Designing a minibinder against HlyU

The target was the transcriptional activator HlyU from an unclassified Marinobacterium, or possibly one domain of it. Its site comprised a largely hydrophobic N-terminal helix and a β-strand with neighbouring charged loops.

Target sequence: MIEFIKKLLRSDPVEEPVASEFEYKGFKVSVKPRKVDGGYGVGGMISKEIDGQWLEQPFIRADSMASKEICVEVTMNKAKMTIDQMGDALFSKSGHR

Starting 91-residue minibinder: SYAERLVRYMQEFLEELINRYLLDEDVDVEDVKRAVREEFAELVRERGRDDLDFIAFLVLLRVMRRFFRGFSREEILRLILEFFERLERRQ

Co-folded model of the target and the binder:
């Protein structure tokens, strides 16, 4: 299975680059609108340096947008809402605890 | 049996992904676990038990495309690869 899946990934044509990066309340947000069926997937990465450690939390939603530009705007807004609601606690939702 | 362990491993892995990507507001874990069991049973009925690892691949692909709709094809395939890498280490 492993070699089979690696072969499928090598024939996959394109990864989208990071479309936007910004800072919000001490958090770094990287927006990556990835091409999905029916448009672009809402998602990216939220990160912050806390006590000398760089913490990261992937941020992907179950929805997609037909417009790449709208996808970037929605991802930015949802990331800000998550930071406002959770603050540093968003790094505690990992399954590694 | 190996089939029963595969179903359990897939359910656990998908629950881990829901937590990792903060999907708990968008995706119901119990719906995902039920879909894994149903798709696995259907595919075993259709294709037999000769290649259960390939059935697990198809189950993960179908369930993730259904419930993780904001994930790209590449993201889904990389996560399925992670599942099989972990499965190999369990043996």
């Amino acid at each position: 299975m492993i070699e089979f899946i690696k072969k499928l990934l090598r024939s996959d044509p394109v990864e989208e680059p990071v479309a936007s990066e910004f800072e919000y309340k001490g958090f770094k947000v990287s927006v990556k609108p990835r091409k999905v069926d029916g448009g672009y997937g809402v998602g990216g990465m939220i990160s912050k340096e806390i006590d000398g450690q760089w913490l990261e939390q992937p941020f992907i939603r179950a929805d997609s947008m037909a417009s790449k530009e709208i996808c970037v705007e929605v991802t930015m807004n949802k990331a800000k809402m998550t930071i406002d609601q959770m603050g540093d606690a968003l790094f505690s939702k990992s399954g590694h605890r | 049996s190996y089939a029963e362990r595969l179903v359990r491993y897939m359910q656990e892995f998908l629950e881990e992904l829901i937590n990792r990507y903060l999907l708990d507001e968008d995706v119901d874990v119990e719906d995902v676990k039920r879909a894994v069991r149903e798709e696995f049973a259907e595919l075993v009925r259709e294709r037999g038990r000769d290649d259960l690892d390939f059935i697990a691949f198809l189950v993960l692909l179908r369930v993730m495309r259904r419930f993780f709709r904001g994930f790209s094809r590449e993201e889904i395939l990389r996560l399925i690869l992670e599942f099989f890498e972990r499965l190999e280490r369990r043996q």

The starting binder laid its third and fourth helices against the target helix, from Met1 to Leu9, and ran the loop after its first helix along target Gln57 to Ala62. All structures were computed, and each substitution's effect was inferred from them, with nothing measured. Each candidate was made from the best binder so far, the parent sequence, and compared with it.

1. The first candidate changed phenylalanine 71 to methionine and phenylalanine 84 to tyrosine. Phe71 had rested on target Ile60, and Phe84 on target Met1 and Ile5. Of the two sequences, the candidate was the better predicted binder, and it became the parent. Both new side chains kept the old contacts. Binder Gly70 traded its hydrogen bond to target Arg34 for one to the Arg61 backbone, and binder Glu25 paired with target Lys78. These adjustments may have helped, but neither substitution could be credited alone.

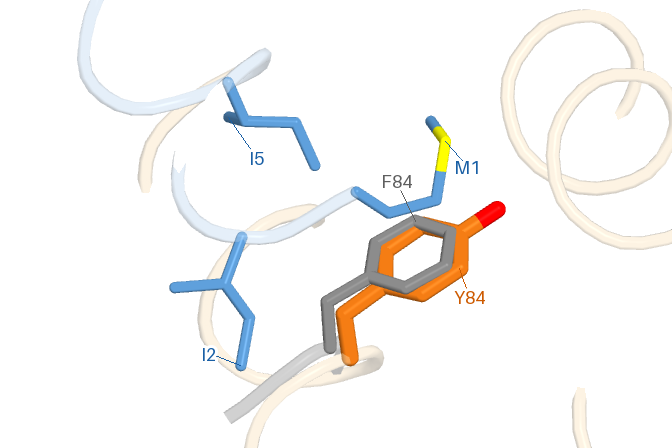
Phenylalanine 84 to tyrosine, with the old side chain gray, the new one orange and target Met1, Ile2 and Ile5 blue. Only one of the repeated predictions is pictured each time, with dashes for its possible hydrogen bonds; the text follows the consensus of the predictions, so the two can differ.

2. Leucine 22 went to isoleucine, methionine 71 back to phenylalanine, and glutamate 74 to arginine. Leu22 had contacted target Gln57 and Phe59, Met71 had met Ile60, and Glu74 had only grazed Leu9 and Pro13. Together the substitutions seemed, in the prediction, to favor complex formation, and all were carried forward. Ile22 added backbone hydrogen bonds to target Pro58 and Ile60, plausibly because β-branched residues suit an extended chain. Phe71 stayed on target Ile60, Arg74 hydrogen-bonded to the target's Leu9 backbone, and binder Asp24 engaged target Arg61 and Ala62. Any of these could have contributed.

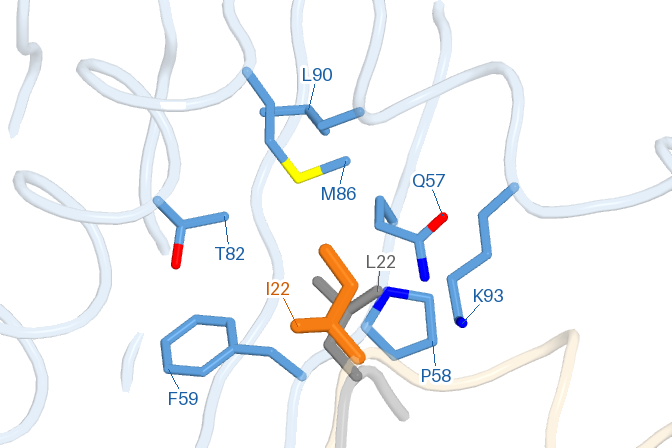
Leucine 22 to isoleucine, with target Gln57, Pro58, Phe59 and Lys93.

3. This candidate took phenylalanine 57 to glutamate, arginine 69 to tryptophan and arginine 78 to glycine. Phe57 had covered target Met1, Phe4 and Ile5, Arg69 had brushed Ala62, and Arg78 had lain against Leu9. It was expected to bind far less avidly than the parent. Trp69 settled against target Ala62, but Glu57 kept only Met1 and Gly78 scarcely reached Leu9. Stripping cover from the target's hydrophobic helix was a likely cost.

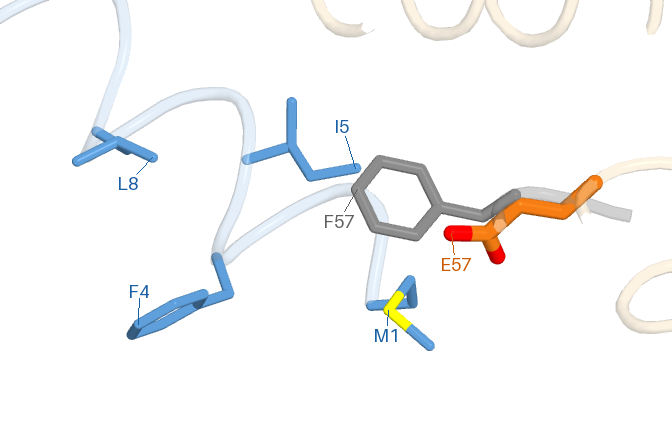
Phenylalanine 57 to glutamate, with target Met1, Phe4, Ile5 and Leu8.

4. Glutamate 85, which leaned on target Ile2, was shortened to aspartate. The modelled interaction was neither appreciably stronger nor weaker, and the parent was retained. Asp85 hardly reached target Ile2, suggesting that this contact contributed little.

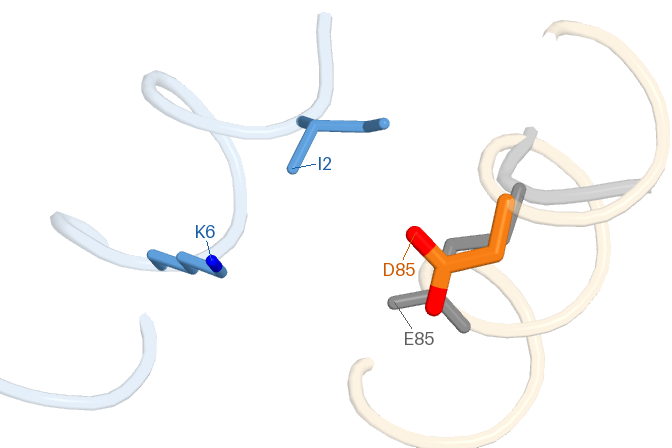
Glutamate 85 to aspartate, with target Ile2 and Lys6.

5. Isoleucine 18, in the first helix and only just in touch with target Lys93, was changed to glutamate. The candidate was predicted to outbind the parent and replaced it. Glu18 formed a salt bridge and a backbone hydrogen bond with target Lys93. The pairing may have helped, although removing isoleucine from this spot could have mattered as much.

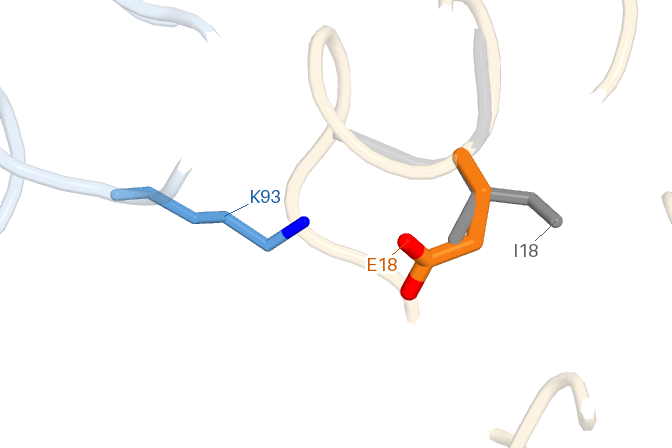
Isoleucine 18 to glutamate, with target Lys93.

6. Arginine 69, a loop residue that skimmed target Ile60, Arg61 and Ala62, became glutamate. The computed effect on binding was strongly unfavorable. Glu69 made only glancing contacts, and binder Asp24 lost its hydrogen bond to the target's Ala62 backbone. With target Asp63 nearby, this region may have preferred a positive charge even without close packing.

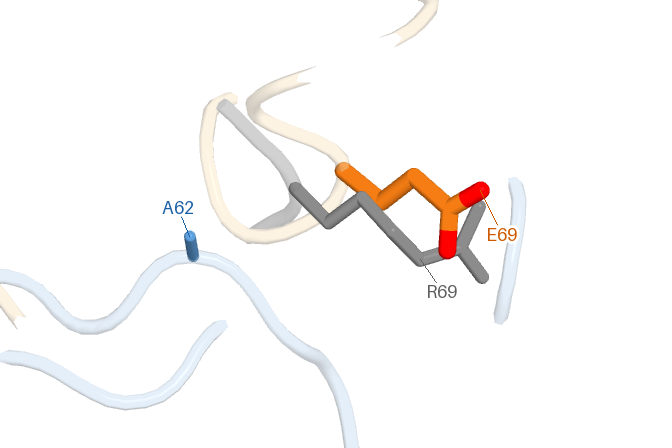
Arginine 69 to glutamate near target Ala62, with the parent binder laid onto the new pose.

7. Arginine 74 was replaced by leucine and tyrosine 84 by histidine. Arg74 had lain against target Leu9 and bonded to its backbone, while Tyr84 had covered Met1 and Ile5. Of the two sequences, the parent was by far the better predicted binder. Leu74, whose side chain cannot donate a hydrogen bond, scarcely met target Leu9. His84 moved to target Ile2, which binder Glu85 and Glu88 no longer contacted. The grip apparently loosened at both ends of the target helix.

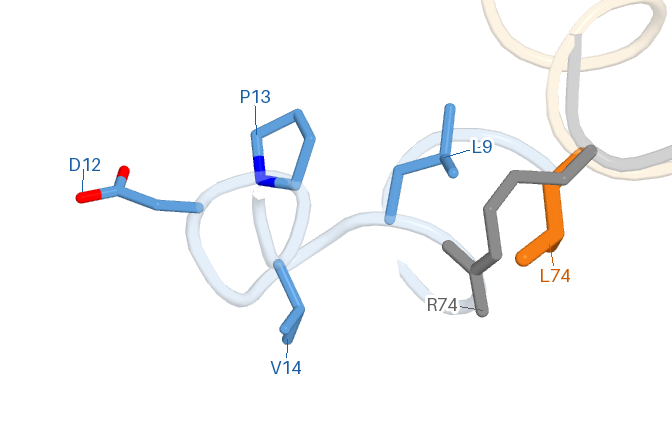
Arginine 74 to leucine, with target Leu9, Asp12 and Pro13.

8. Asparagine 19 and glycine 70 both went to tyrosine, and phenylalanine 71 to glycine. Asn19 had grazed target Lys93 and Ser94, Gly70 had a backbone hydrogen bond to Arg34, and Phe71 had rested on Ile60. In the model, the combination seemed to disfavor complex formation heavily. Tyr19 found target Ser94 and Tyr70 found Asp63, but Gly71 held no lasting contact. The binder shifted, losing hydrogen bonds to target Gln57, Ile60 and Ala62. Remodelling the loop at 70 and 71 probably disturbed its alignment with the strand.

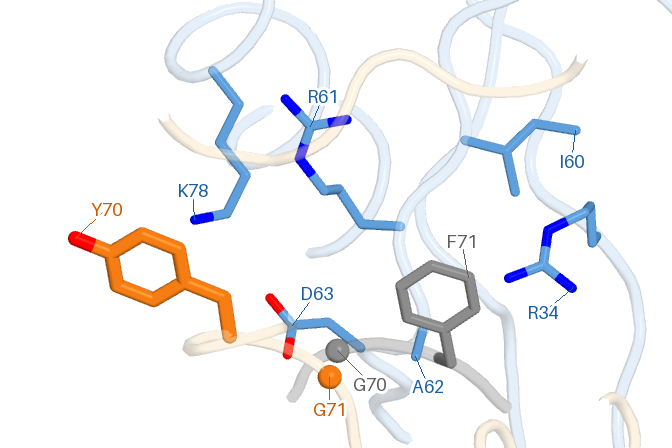
Glycine 70 to tyrosine and phenylalanine 71 to glycine, with target Arg34, Ile60 and Asp63.

9. Leucine 77, seated against target Leu8 and Leu9, was changed to arginine. This candidate was predicted to bind much less avidly than the parent. Arg77 kept only target Leu9, and the binder slid, with its Phe54 and Phe57 both leaving target Met1. A long, charged side chain presumably fitted poorly against this hydrophobic surface.

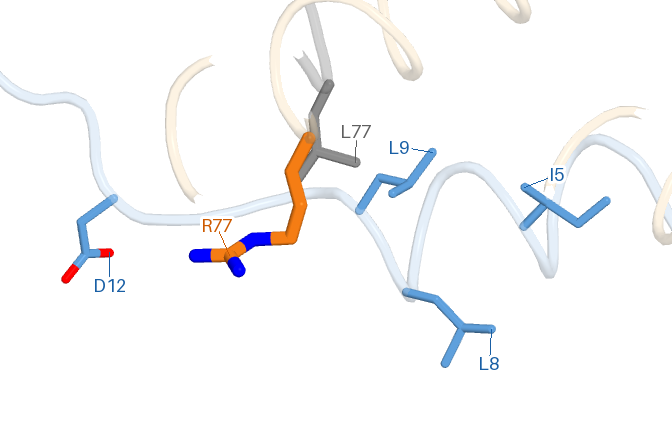
Leucine 77 to arginine, with target Ile5, Leu8 and Leu9.

10. Phenylalanine 71 became asparagine, glutamate 75 aspartate, and tyrosine 84 arginine. Phe71 had contacted target Ile60, Glu75 had formed a salt bridge with Arg34, and Tyr84 had covered Met1 and Ile5. The substitutions made the predicted interaction far weaker. The binder could not be placed reliably, so its new contacts were unknown. Putting polar groups in place of aromatic rings on separate hydrophobic patches was a plausible cause.

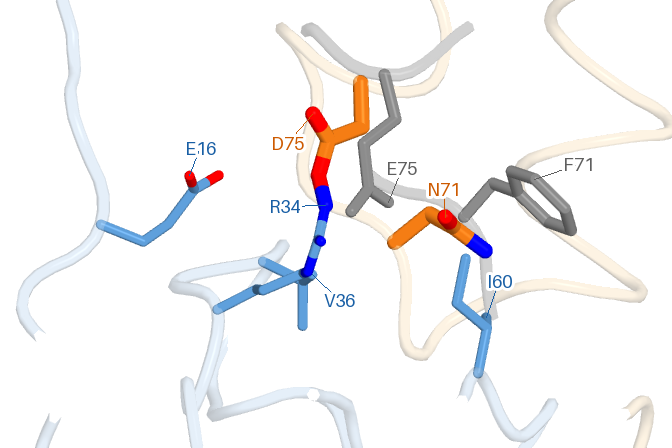
Glutamate 75 to aspartate and phenylalanine 71 to asparagine, with target Arg34, Val36 and Ile60.

11. Tyrosine 21 was changed to tryptophan and phenylalanine 71 to leucine. Both had touched target Ile60, and Tyr21 also Pro58. The candidate was predicted to underperform the parent by a wide margin. The new side chains kept the same partners, although binder Asp24 lost its bond to the target's Ala62 backbone. The contacts did little to explain so large a drop, though shape around target Ile60 may have mattered.

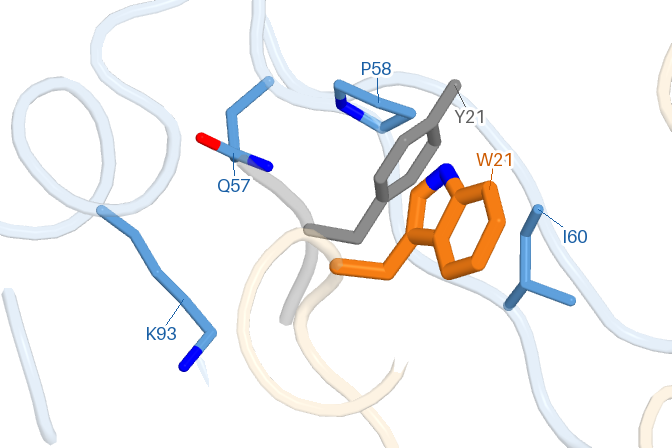
Tyrosine 21 to tryptophan, with target Gln57, Pro58 and Ile60.

12. Glutamate 18 went to leucine, phenylalanine 71 to aspartate, and leucine 77 to glutamine. Glu18 had paired with target Lys93, Phe71 had met Ile60, and Leu77 had sat against Leu8 and Leu9. The computed effect was highly unfavorable, and no dependable arrangement of the complex emerged. Polar side chains at 71 and 77, both facing hydrophobic target residues, were the likeliest reason, though their separate effects were unresolved.

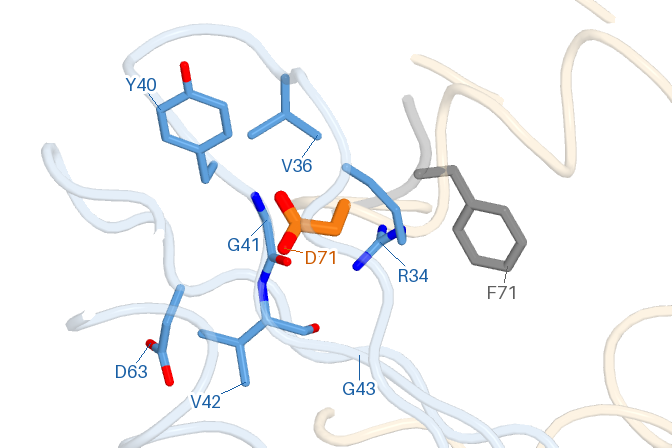
Phenylalanine 71 to aspartate, laid onto the parent's pose, with target Arg34, Val36 and Asp63.

13. Arginine 74, with its hydrogen bond to the target's Leu9 backbone, was changed to asparagine. Between candidate and parent, the prediction greatly preferred the parent as a binder. Asn74 touched target Leu9 and Asp12 but did not make that bond, and binder Glu75 came close to the like-charged target Glu16. Arginine's reach and positive charge probably both suited the acidic region beyond the target helix.

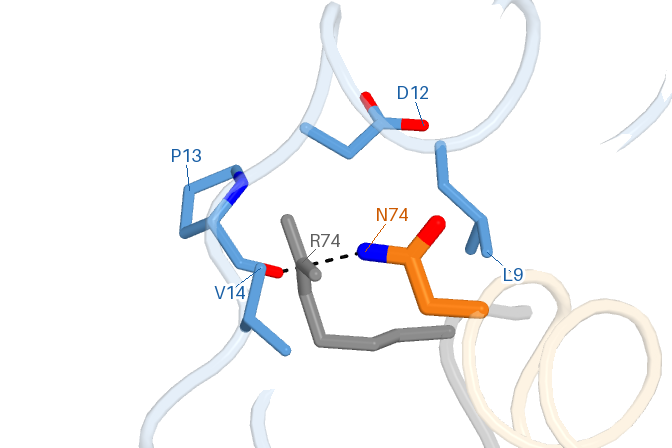
Arginine 74 to asparagine, with target Leu9, Asp12 and Pro13.

14. Arginine 69 became histidine and arginine 73 glutamate. Arg69 had lightly touched target Ile60 to Ala62, and Arg73 had formed a salt bridge with Asp12. The pair seemed to disfavor the modelled complex strongly. His69 only brushed target Val36, and Glu73 had no stable partner. Binder Arg74 and Arg78 gained salt bridges to target Glu15, but these apparently could not offset the loss of positive charge near acidic target residues.

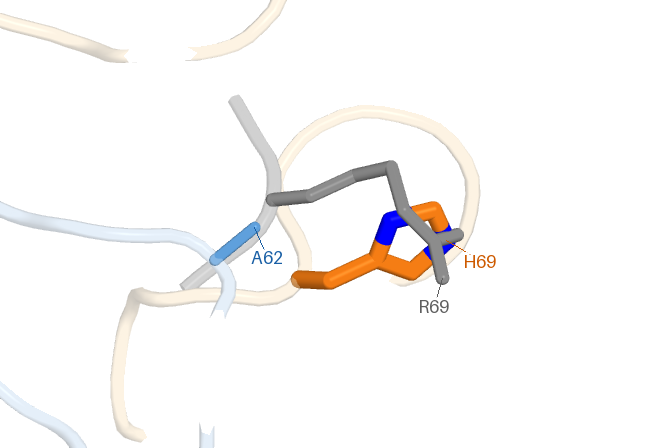
Arginine 69 to histidine, with target Ala62.

15. Leucines 23 and 77 were both changed to phenylalanine. Leu23 had just reached target Ile60, and Leu77 had contacted Leu8 and Leu9. The candidate was expected to bind less avidly than the parent. Yet Phe23 lay against target Ile60, Phe77 kept both leucines, and binder Phe57 gained target Leu8. The contacts did not account for the decline, though the rings may have been too bulky.

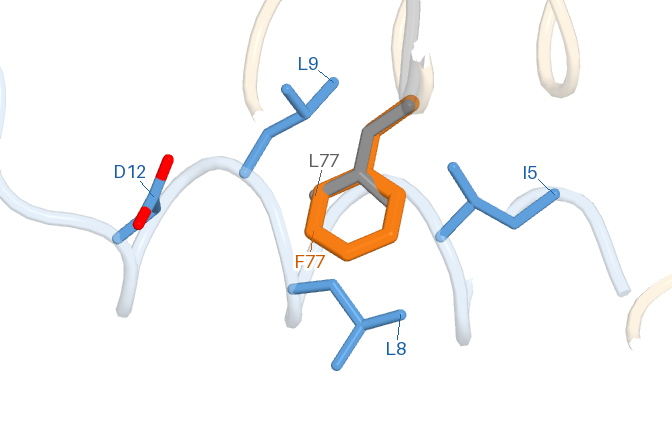
Leucine 77 to phenylalanine, with target Ile5, Leu8 and Leu9.

16. Arginine 20 went to histidine and tyrosine 84 back to phenylalanine. Arg20 had a backbone hydrogen bond to target Gln57, and Tyr84 had covered Met1 and Ile5. The substitutions made the predicted interaction weaker. All those contacts survived, and His20 added target Pro58, so the structure offered no clear explanation, and neither substitution could be blamed alone.

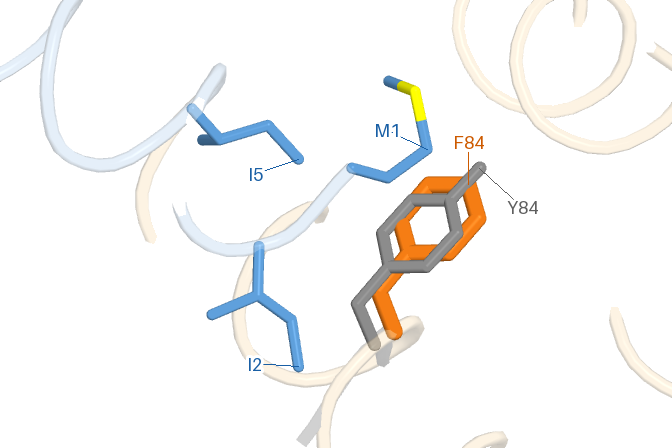
Tyrosine 84 to phenylalanine, with target Met1, Ile2 and Ile5.

17. Aspartate 24 was lengthened to glutamate. It had formed a salt bridge with target Arg61 and a hydrogen bond to the Ala62 backbone, close to the like-charged Asp63. The candidate was predicted to underperform the parent. Glu24 kept the Ala62 bond and added a backbone bond to target Ile60, but lost the salt bridge. The extra methylene probably carried the carboxylate out of position for target Arg61.

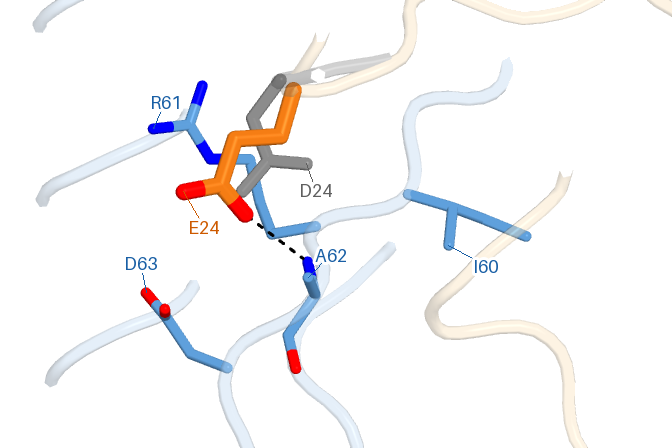
Aspartate 24 to glutamate, with target Ile60, Arg61, Ala62 and Asp63.

18. Glutamate 18, salt-bridged and hydrogen-bonded to target Lys93, was changed to proline. The computed effect on binding was favorable, and the candidate became the parent. Pro18 made no persistent contact with the target, so the salt bridge was dispensable and its own contacts did not explain the gain. Proline may have reshaped the end of the first helix in a way that suited the following loop.

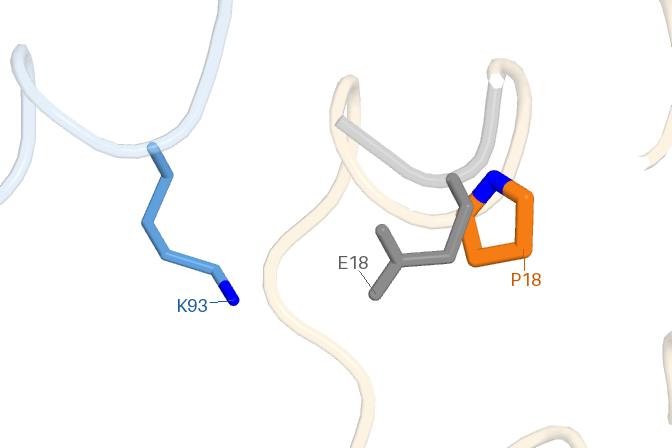
Glutamate 18 to proline, with target Lys93.

Candidate 18 was the best overall. It differed from the start by Pro18, Ile22, Arg74 and Tyr84, had a confidently modelled interface, and was predicted to bind far better.

Final binder sequence: SYAERLVRYMQEFLEELPNRYILDEDVDVEDVKRAVREEFAELVRERGRDDLDFIAFLVLLRVMRRFFRGFSRREILRLILEFYERLERRQ

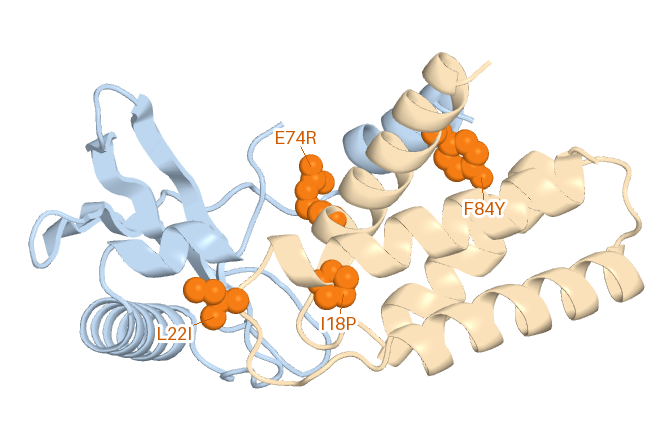
The final complex, with the target pale blue, the binder pale orange and the side chains that differ from the start as orange spheres.

The predictions favored a binder that covered the target's N-terminal helix with hydrophobic side chains: Phe54, Phe57, Leu77, Leu81 and Tyr84. Along the target strand, they favored Ile22 pairing backbone to backbone, Tyr21 and Phe71 against target Ile60, and the short acid Asp24 beside target Arg61. Around these patches, the preferred binder kept arginines at 69, 73 and 74, the last two pairing with target Asp12, and Glu75 opposite target Arg34. Position 85 tolerated either acid, and position 18 did best as proline, without a steady target contact.

The predictions argued against arginine at 77, glutamate at 24 or 69, and asparagine at 74, each tested alone. Combined substitutions also cautioned against polar residues at 57, 71 and 84, and against assuming that a larger ring would improve a contact.